Designing an antibody Fv against a transcriptional regulator

An arginine projects from a helix of the target, a transcriptional regulator, and meets loops from both chains of the starting antibody. All structures and binding effects described here are computer predictions, not measurements.

Target sequence: MASTPSVSELRRTKFARRLPAELSELAGPAHGTVSLPLHMAWSGLTQFDLERPRLRMSFYRIVLAEGMRDDLVQYLNHDLLISMWPVLRTLISRDIRDTWESAFTELTAHATAVA

Starting design: VH: QVQLVQSGAEVKKPGASVKVSCKASGYNFDDSLLSWVRQAPGQGLEWMGVIDGDGRTVYAQKLQGRVTMTTDTSTSTAYMELRSLRSDDTAVYYCARDGSSYLDVWGQGTTVTVSS VL: DIQMTQSPSSLSASVGDRVTITCRASEDILDYLSWYQQKPGKAPKLLIYAISNLQTGVPSRFSGSGSGTDFTLTISSLQPEDFATYYCQQSLDARTFGQGTKLEIK

Here is the predicted structure of the unmutated complex.
């Protein structure tokens, strides 16, 4: 008997398919100003100065929400993602957060570290 | 630019079926969810269901058993079929992209009139 | 299903007024709340997502606030082009819309 999926499950499946195989594949810039491609820039703001923490956080939130696998690899930086995750995880949807945390122990290892 | 273009108006009798199309352009159709929403004359918005790139669907409980949503990825087109039409199915039917959990791009709407 | 209740059902206001529309969910929907504007004969248009984030091209006079089950859309200085019907929507799971608030400009 096939179970009926929820809308949340459909969204999680889509986000899971976008994931890189390993966080080390994330090769985005750590510095400078980046431009969003048109398919993610429909919100209007297209230039992000990664030296400014609030803009960098907004950029990462947009890329996590809208990016395909190639976008994630191209725009997200491995070390930055891990260091930003404790705050970033509160700014993204629960479906995105759960998908990434279930796939990458590096993200949950920090969350379970001694407080 | 992201765009959803729907098929034209339909007039149907009770008991018939209607199939509305929604052609997508400007984004990766296979990796986005697409919802259907309808609006009866003078009434609010009613979500009908959603389909993903694999053809998996979730339908609104009220419509379960009467609605079928499909896609044709070769043409980037989604379809919504509503069967056993009743007069209270008269509405404008919209498709909308659900790419980031919100309905960010909407089709122009398709008027379906069900009258005896 | 999660029920969404909007208040008021209709509202008349003058250009320049501050307008507030409220939306209540039957259970905690976290930040899965969006607001849509619909003008007569047109498809709805996304205004605000995740409670308070403005969609591209939406004027800054629009703002959203709230948490959990209680949410507010505010127009700080009403303009003639803001005549429309406004809907809230939850997207935690099976989507549901509020019944709508029709805003008429005096």
């Amino acid at each position: 008997m096939a179970s009926t999926p929820s809308v949340s499950e459909l969204r999680r499946t889509k986000f899971a398919r976008r994931l890189p195989a390993e966080l080390s594949e994330l090769a985005g810039p750590a510095h400078g100003t980046v431009s969003l491609p048109l398919h993610m820039a429909w919100s209007g703001l297209t230039q992000f100065d990664l030296e400014r923490p609030r803009l960098r956080m907004s950029f990462y939130r947009i890329v996590l929400a809208e990016g395909m696998r190639d976008d994630l690899v191209q725009y997200l930086n491995h070390d930055l993602l891990i260091s930003m995750w404790p705050v970033l995880r509160t700014l993204i949807s629960r479906d995105i957060r759960d998908t990434w945390e279930s796939a990458f122990t590096e993200l949950t290892a920090h969350a379970t570290a001694v407080a | 630019q992201v765009q959803l273009v729907q098929s034209g108006a339909e007039v149907k009798k009770p008991g018939a079926s209607v199939k509305v199309s929604c052609k997508a352009s400007g984004y990766n159709f296979d990796d986005s969810l697409l919802s259907w929403v309808r609006q009866a004359p003078g009434q609010g918005l009613e979500w009908m269901g959603v389909i993903d790139g694999d053809g998996r669907t979730v339908y609104a409980q009220k419509l379960q058993g009467r609605v079928t949503m499909t896609t044709d990825t070769s043409t980037s087109t989604a379809y919504m079929e509503l069967r056993s039409l009743r007069s209270d199915d008269t509405a404008v039917y919209y498709c909308a992209r659900d790419g980031s959990s919100y309905l960010d791009v909407w089709g122009q709407g398709t008027t379906v009139t069900v009258s005896s | 299903d999660i029920q969404m209740t909007q208040s008021p059902s209709s509202l008349s206001a003058s250009v320049g007024d501050r307008v507030t529309i409220t939306c209540r969910a039957s259970e905690d929907i976290l930040d899965y709340l969006s607001w849509y504007q619909q003008k007569p004969g047109k498809a709805p248009k996304l205004l605000i997502y995740a409670i308070s984030n403005l969609q591209t091209g939406v004027p800054s006079r629009f703002s959203g606030s709230g948490s959990g089950t209680d949410f507010t859309l505010t127009i700080s200085s009403l303009q003639p082009e803001d005549f429309a019907t406004y809907y809230c929507q939850q997207s935690l799971d099976a989507r549901t819309f509020g019944q709508g608030t029709k805003l008429e400009i005096k």

That arginine is Arg11. Binder residues are marked VH or VL and numbered sequentially along each chain, and unmarked residues belong to the target. Each round makes replacements in the template, the best design so far.

1. VH serine 100 to proline comes with VL leucine 92 to phenylalanine. The serine grazes Ala65, and the leucine's backbone hydrogen-bonds to Arg11. What happens to predicted binding? It goes down, and no reliable pose emerges. Proline may constrain CDR-H3, but either replacement could be responsible.

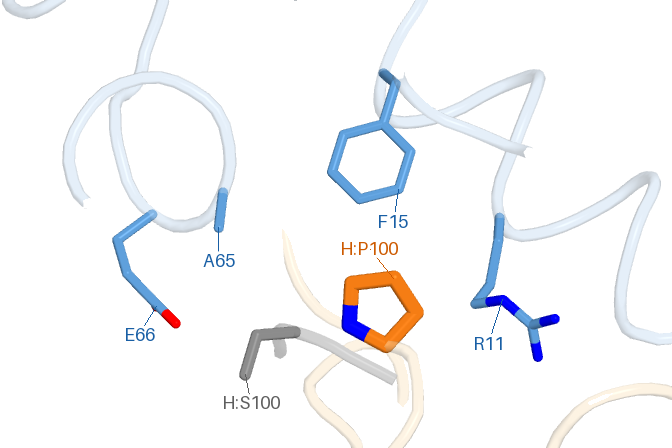
VH serine 100 to proline, overlaid on the template's pose near Arg11, Phe15, Ala65 and Glu66, with the old side chain gray, the new one orange and target residues blue. These views use one predicted model apiece and draw its polar contacts as dashes; the text follows the consensus of the predictions, so the two can differ.

2. VH valine 58 to leucine is paired with VL leucine 92 to phenylalanine. The valine rests against Pro5, Ser6, Val7 and Leu10, while VL Leu92 bonds to Arg11. Is this an upgrade on the template? No, it is a predicted downgrade, with uncertain placement. The phenylalanine is a recurring suspect, though it is never tried alone.

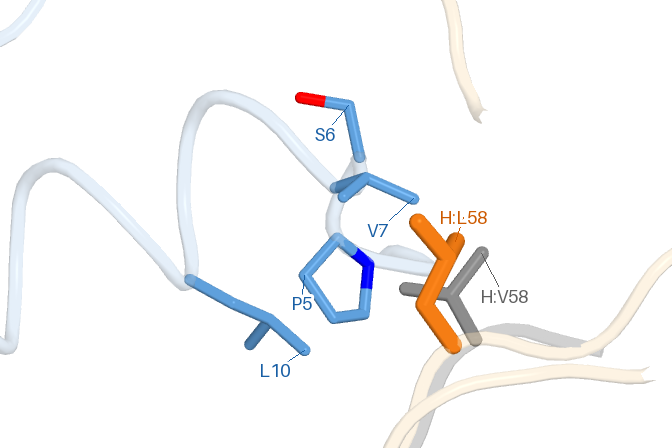
VH valine 58 to leucine, overlaid on the template's pose beside Pro5, Ser6, Val7 and Leu10.

3. VH leucine 33 lies against Leu10, Arg11 and Lys14. With leucine 33 to isoleucine, is binding tightened or loosened? Loosened, the prediction says, and the complex has no dependable arrangement. Isoleucine branches closer to the backbone, which may fit this helix face poorly.

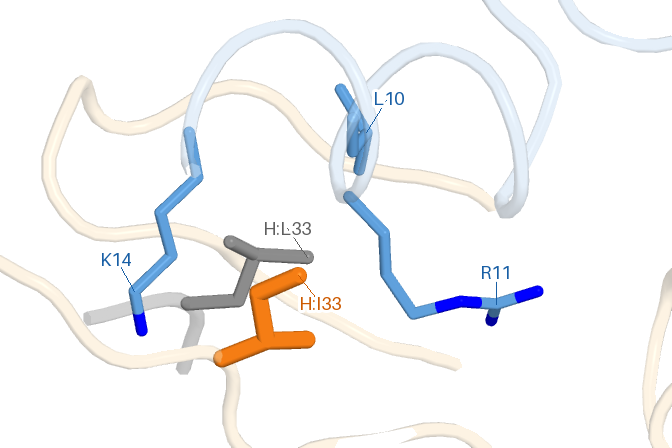
VH leucine 33 to isoleucine, with Leu10, Arg11 and Lys14.

4. VH aspartate 30 to asparagine accompanies VH threonine 57 to tyrosine. The aspartate has no lasting contact, and the threonine brushes Pro5. Which is expected to bind more tightly, variant or template? The template. The variant cannot be placed with confidence, and such sparse contacts do not explain why.

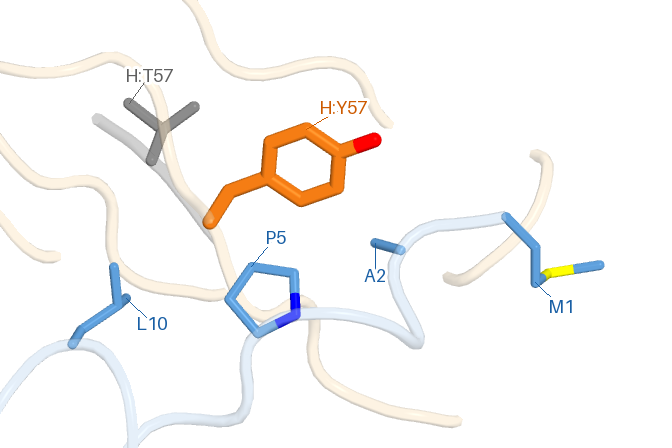
VH threonine 57 to tyrosine, with Met1, Ala2, Pro5 and Leu10.

5. VL tyrosine 49 hydrogen-bonds to Arg61. Will tyrosine 49 to phenylalanine let the binder engage more strongly? No, about as strongly in the model, so the template stays. The ring only skims Arg61 and Leu91, suggesting that the lost hydroxyl contributes little.

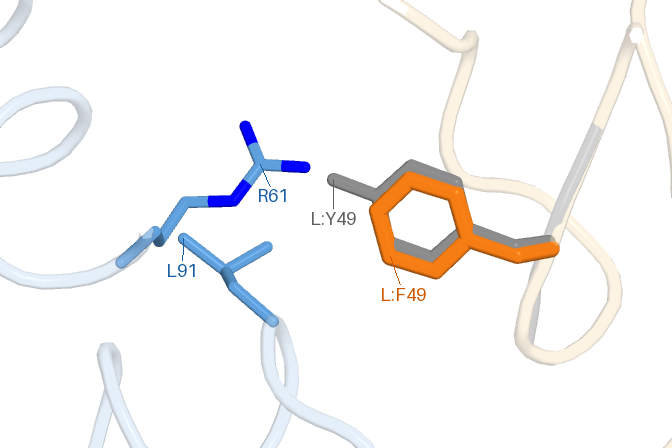
VL tyrosine 49 to phenylalanine near Arg61 and Leu91, with the old binder overlaid on the new pose.

6. VH leucine 33 to phenylalanine joins VL leucine 92 to histidine. The first leucine contacts Leu10, Arg11 and Lys14, and the second bonds to Arg11 through its backbone. Is predicted affinity enhanced? Yes, and both replacements enter the template. VH Phe33 keeps the same neighbors, VL His92 lightly touches Ser8 and Arg11, and VL Asp93 gains a hydrogen bond to the Ser8 backbone. A flat ring may cover the long arginine and lysine side chains better, but the credit cannot be divided.

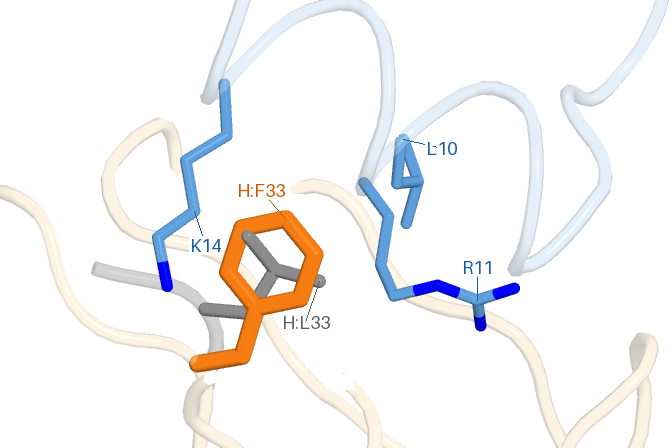
VH leucine 33 to phenylalanine, with Leu10, Arg11 and Lys14.

7. This round combines VH glycine 26 to histidine and VL aspartate 93 to tyrosine. The glycine grazes His39, and the aspartate hydrogen-bonds to the backbone of Val7 and Ser8. What becomes of predicted binding? It drops. The pose changes, with the tyrosine against Arg54 and Met57 and the histidine making no stable contact. Losing the aspartate may release an anchor.

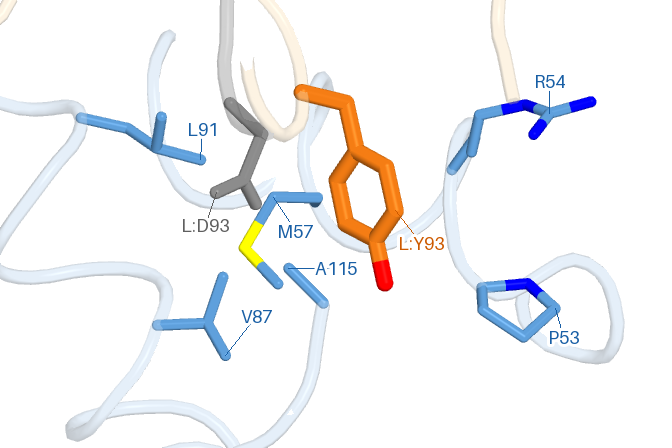
VL aspartate 93 to tyrosine near Arg54 and Met57, with the old binder overlaid on the new pose.

8. VH serine 32 to aspartate comes with VL asparagine 53 to phenylalanine. The serine brushes Lys14, and the asparagine hydrogen-bonds to the Thr90 backbone. Is the pair an upgrade? No, a computed downgrade. The aspartate forms a salt bridge with Lys14 and the ring meets Trp42 and Arg61, but VH Asp31 loses its salt bridge to Arg18. The bonds given up may outweigh the gains.

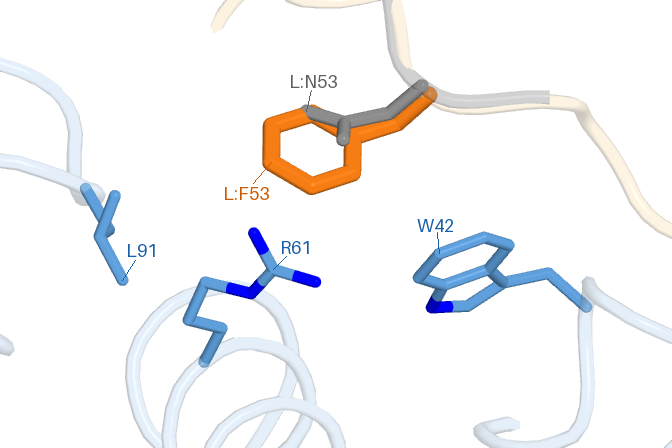
VL asparagine 53 to phenylalanine near Trp42, Arg61 and Leu91, with the old binder overlaid on the new pose.

9. VH phenylalanine 33 to leucine is paired with VL aspartate 31 to glycine. The ring covers Leu10, Arg11 and Lys14, and the aspartate forms salt bridges with Arg94 and Arg97. Is binding tightened or loosened? Greatly loosened, by prediction, with no trustworthy pose. Leucine is workable in the starting design, so the lost charge probably contributes, although neither change is isolated.

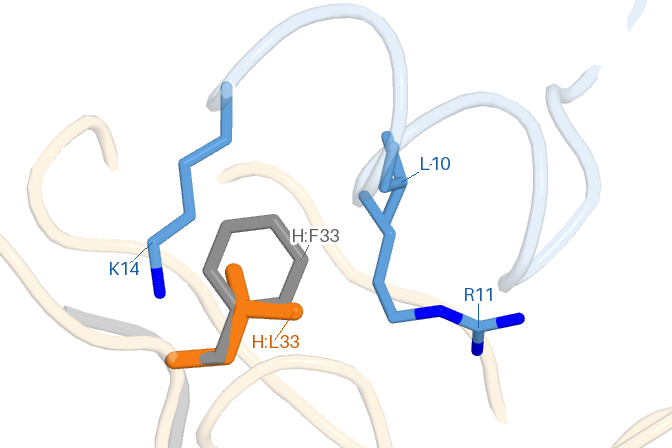
VH phenylalanine 33 to leucine, overlaid on the template's pose beside Leu10, Arg11 and Lys14.

10. VH leucine 34 to isoleucine accompanies VL histidine 92 to tyrosine. The leucine has no steady contact, and the histidine skims Ser8 and Arg11. Which should bind more tightly in the model? The template, by a wide margin. The variant's placement is unresolved. As with phenylalanine, a large ring may suit VL 92 poorly, or the isoleucine may disturb CDR-H1.

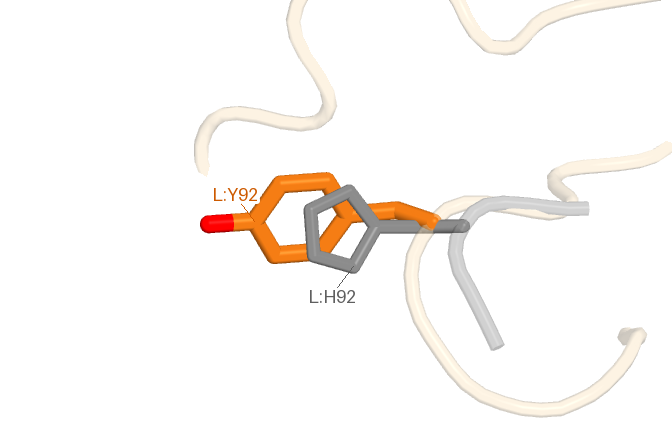
VL histidine 92 to tyrosine, overlaid on the template's pose, with no target residue close enough to draw.

11. VH glycine 99 to tyrosine joins VL asparagine 53 to isoleucine. The glycine has no persistent contact, while the asparagine bonds to the Thr90 backbone. Will the binder engage more strongly? No, far less strongly by prediction, and no convincing pose appears. Tyrosine may crowd CDR-H3, and isoleucine, like phenylalanine earlier, cannot supply the asparagine's hydrogen bond.

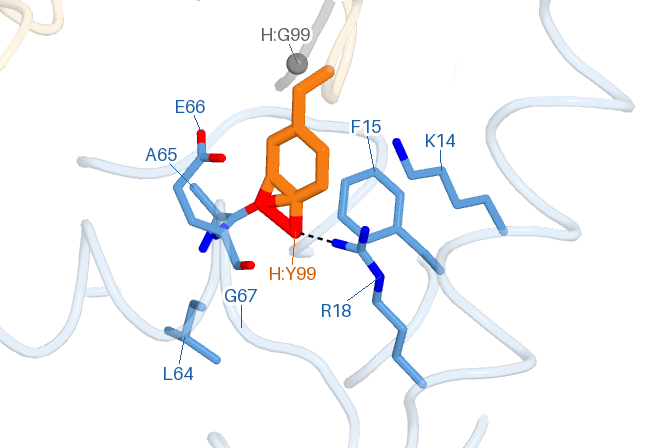
VH glycine 99 to tyrosine, with Lys14, Phe15, Arg18 and Glu66.

12. This round combines VH aspartate 31 to asparagine and VH serine 32 to glutamate. The aspartate pairs with Arg18 and rests on Met68, and the serine grazes Lys14. Is computed affinity enhanced? Yes, and both are carried forward. The asparagine keeps Met68 and bonds to Arg18 through its backbone. The glutamate forms salt bridges with Lys14 and Arg18 despite nearby Glu66, and VH Gly99 gains a backbone bond to Lys14. Glutamate's reach may serve this basic patch better than aspartate's, though it is not tested alone.

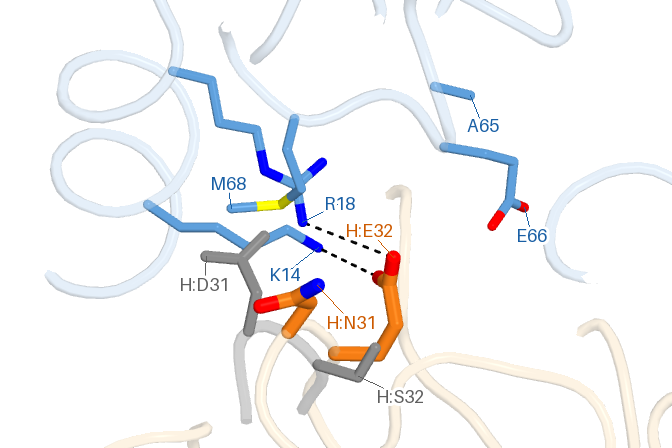
VH aspartate 31 to asparagine and serine 32 to glutamate, with Lys14, Arg18, Glu66 and Met68.

13. VL tyrosine 49 now only brushes Arg61 and Leu91. What happens to binding with tyrosine 49 to tryptophan? It is predicted to stay put, and the template stands. Tryptophan reaches Ile92 and VH Ser100 meets Phe15, but hydrogen bonds to Lys14, Arg11 and Thr90 disappear elsewhere. The changes may cancel out.

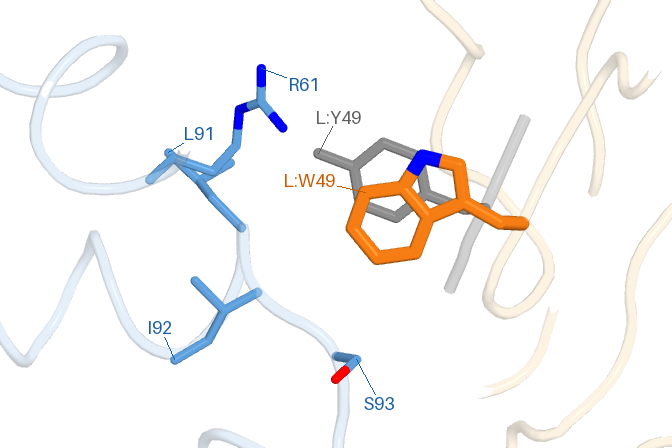
VL tyrosine 49 to tryptophan, with Arg61, Leu91, Ile92 and Ser93.

14. VL arginine 95 sits near Arg11, which is also positive. Is arginine 95 to threonine an upgrade? Yes, a predicted upgrade, and it joins the template. Threonine makes no lasting contact, VL Tyr32 gains a hydrogen bond to Arg12, and VL Asp93 loses one to Ser6. Relief of charge repulsion is the likeliest reason.

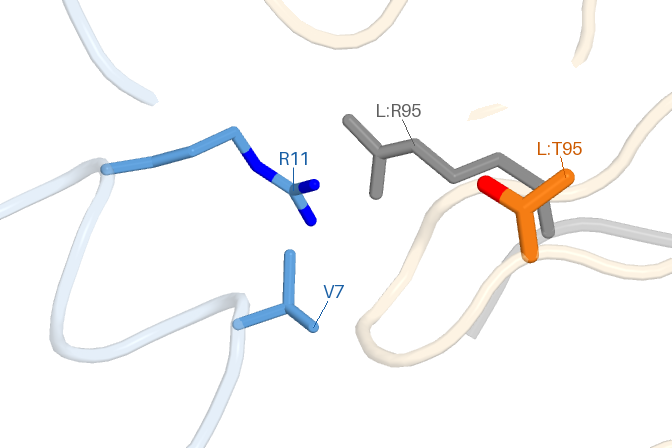
VL arginine 95 to threonine, with Val7 and Arg11.

15. In this template, VL tyrosine 49 hydrogen-bonds to the Leu91 backbone. Does tyrosine 49 to tryptophan tighten or loosen binding? Neither, by the look of the prediction, so tyrosine stays. Tryptophan again contacts Ile92, while VL Tyr32 loses its bond to Arg12. The position seems tolerant of different aromatic rings.

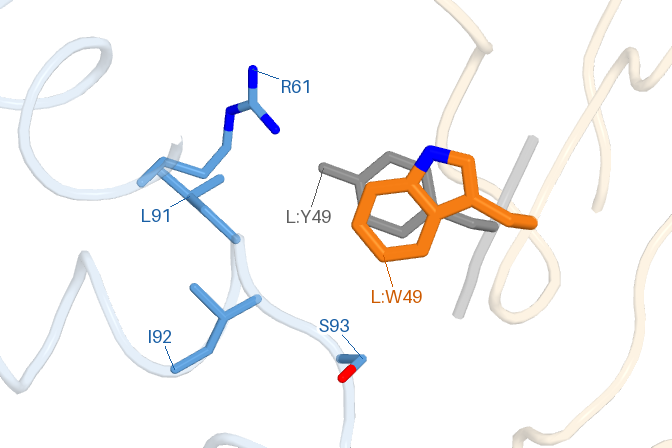
VL tyrosine 49 to tryptophan, with Arg61, Leu91, Ile92 and Ser93.

16. VH serine 100 to aspartate comes with VL aspartate 93 to asparagine. The serine skims Phe15, Ala65, Ser93 and Ile96, and the aspartate holds Val7, Ser8 and Arg11. Which is predicted to bind more tightly? The template. VH Asp100 lies against Phe15 and Ile96 and bonds to Ser93, but VL Asn93 loses its hold, and contacts with Leu91, Arg94 and Asp95 lapse elsewhere. As in round 7, removing VL Asp93 is the plausible cost.

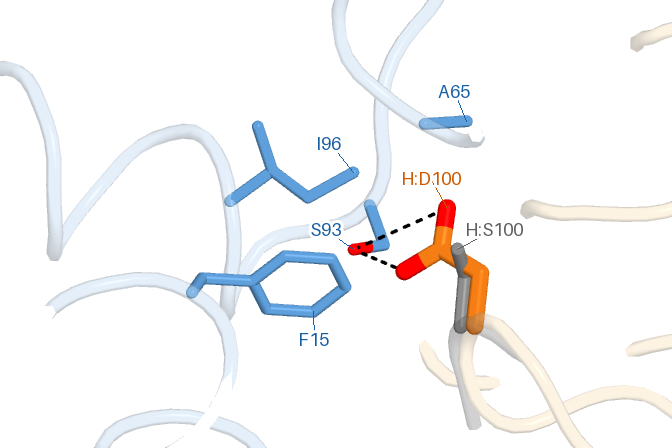
VH serine 100 to aspartate, with Phe15, Ala65, Ser93 and Ile96.

The best design comes from round 14 and carries VH Asn31, Glu32 and Phe33 with VL His92 and Thr95. It is predicted to bind far better than the starting design, with moderate confidence in its interface.

Final design: VH: QVQLVQSGAEVKKPGASVKVSCKASGYNFDNEFLSWVRQAPGQGLEWMGVIDGDGRTVYAQKLQGRVTMTTDTSTSTAYMELRSLRSDDTAVYYCARDGSSYLDVWGQGTTVTVSS VL: DIQMTQSPSSLSASVGDRVTITCRASEDILDYLSWYQQKPGKAPKLLIYAISNLQTGVPSRFSGSGSGTDFTLTISSLQPEDFATYYCQQSHDATTFGQGTKLEIK

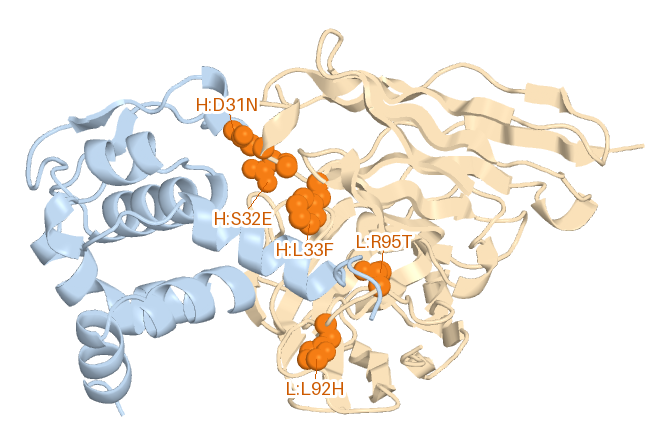
The final complex, with the target pale blue, the binder pale orange and side chains that differ from the start as orange spheres.

The predictions favor acidic side chains facing this basic target: VH Glu32 at Lys14 and Arg18, VH Asp54 at Arg17, and VL Asp31 at Arg94 and Arg97. They also favor an aromatic ring at VH 33 over Leu10, Arg11 and Lys14, with hydrophobic VH Trp47, Val50 and Val58 around Val7. Polar VL Asp93 and Asn53 supply hydrogen bonds to the target's backbone, while VL 49 accepts any of the aromatic rings tried. The predictions argue against a positive charge at VL 95 beside Arg11 and against isoleucine at VH 33. Less certainly, since these are only tried in pairs, they discourage phenylalanine or tyrosine at VL 92, bulk at VH 99, and giving up VL Asp31, Asn53 or Asp93.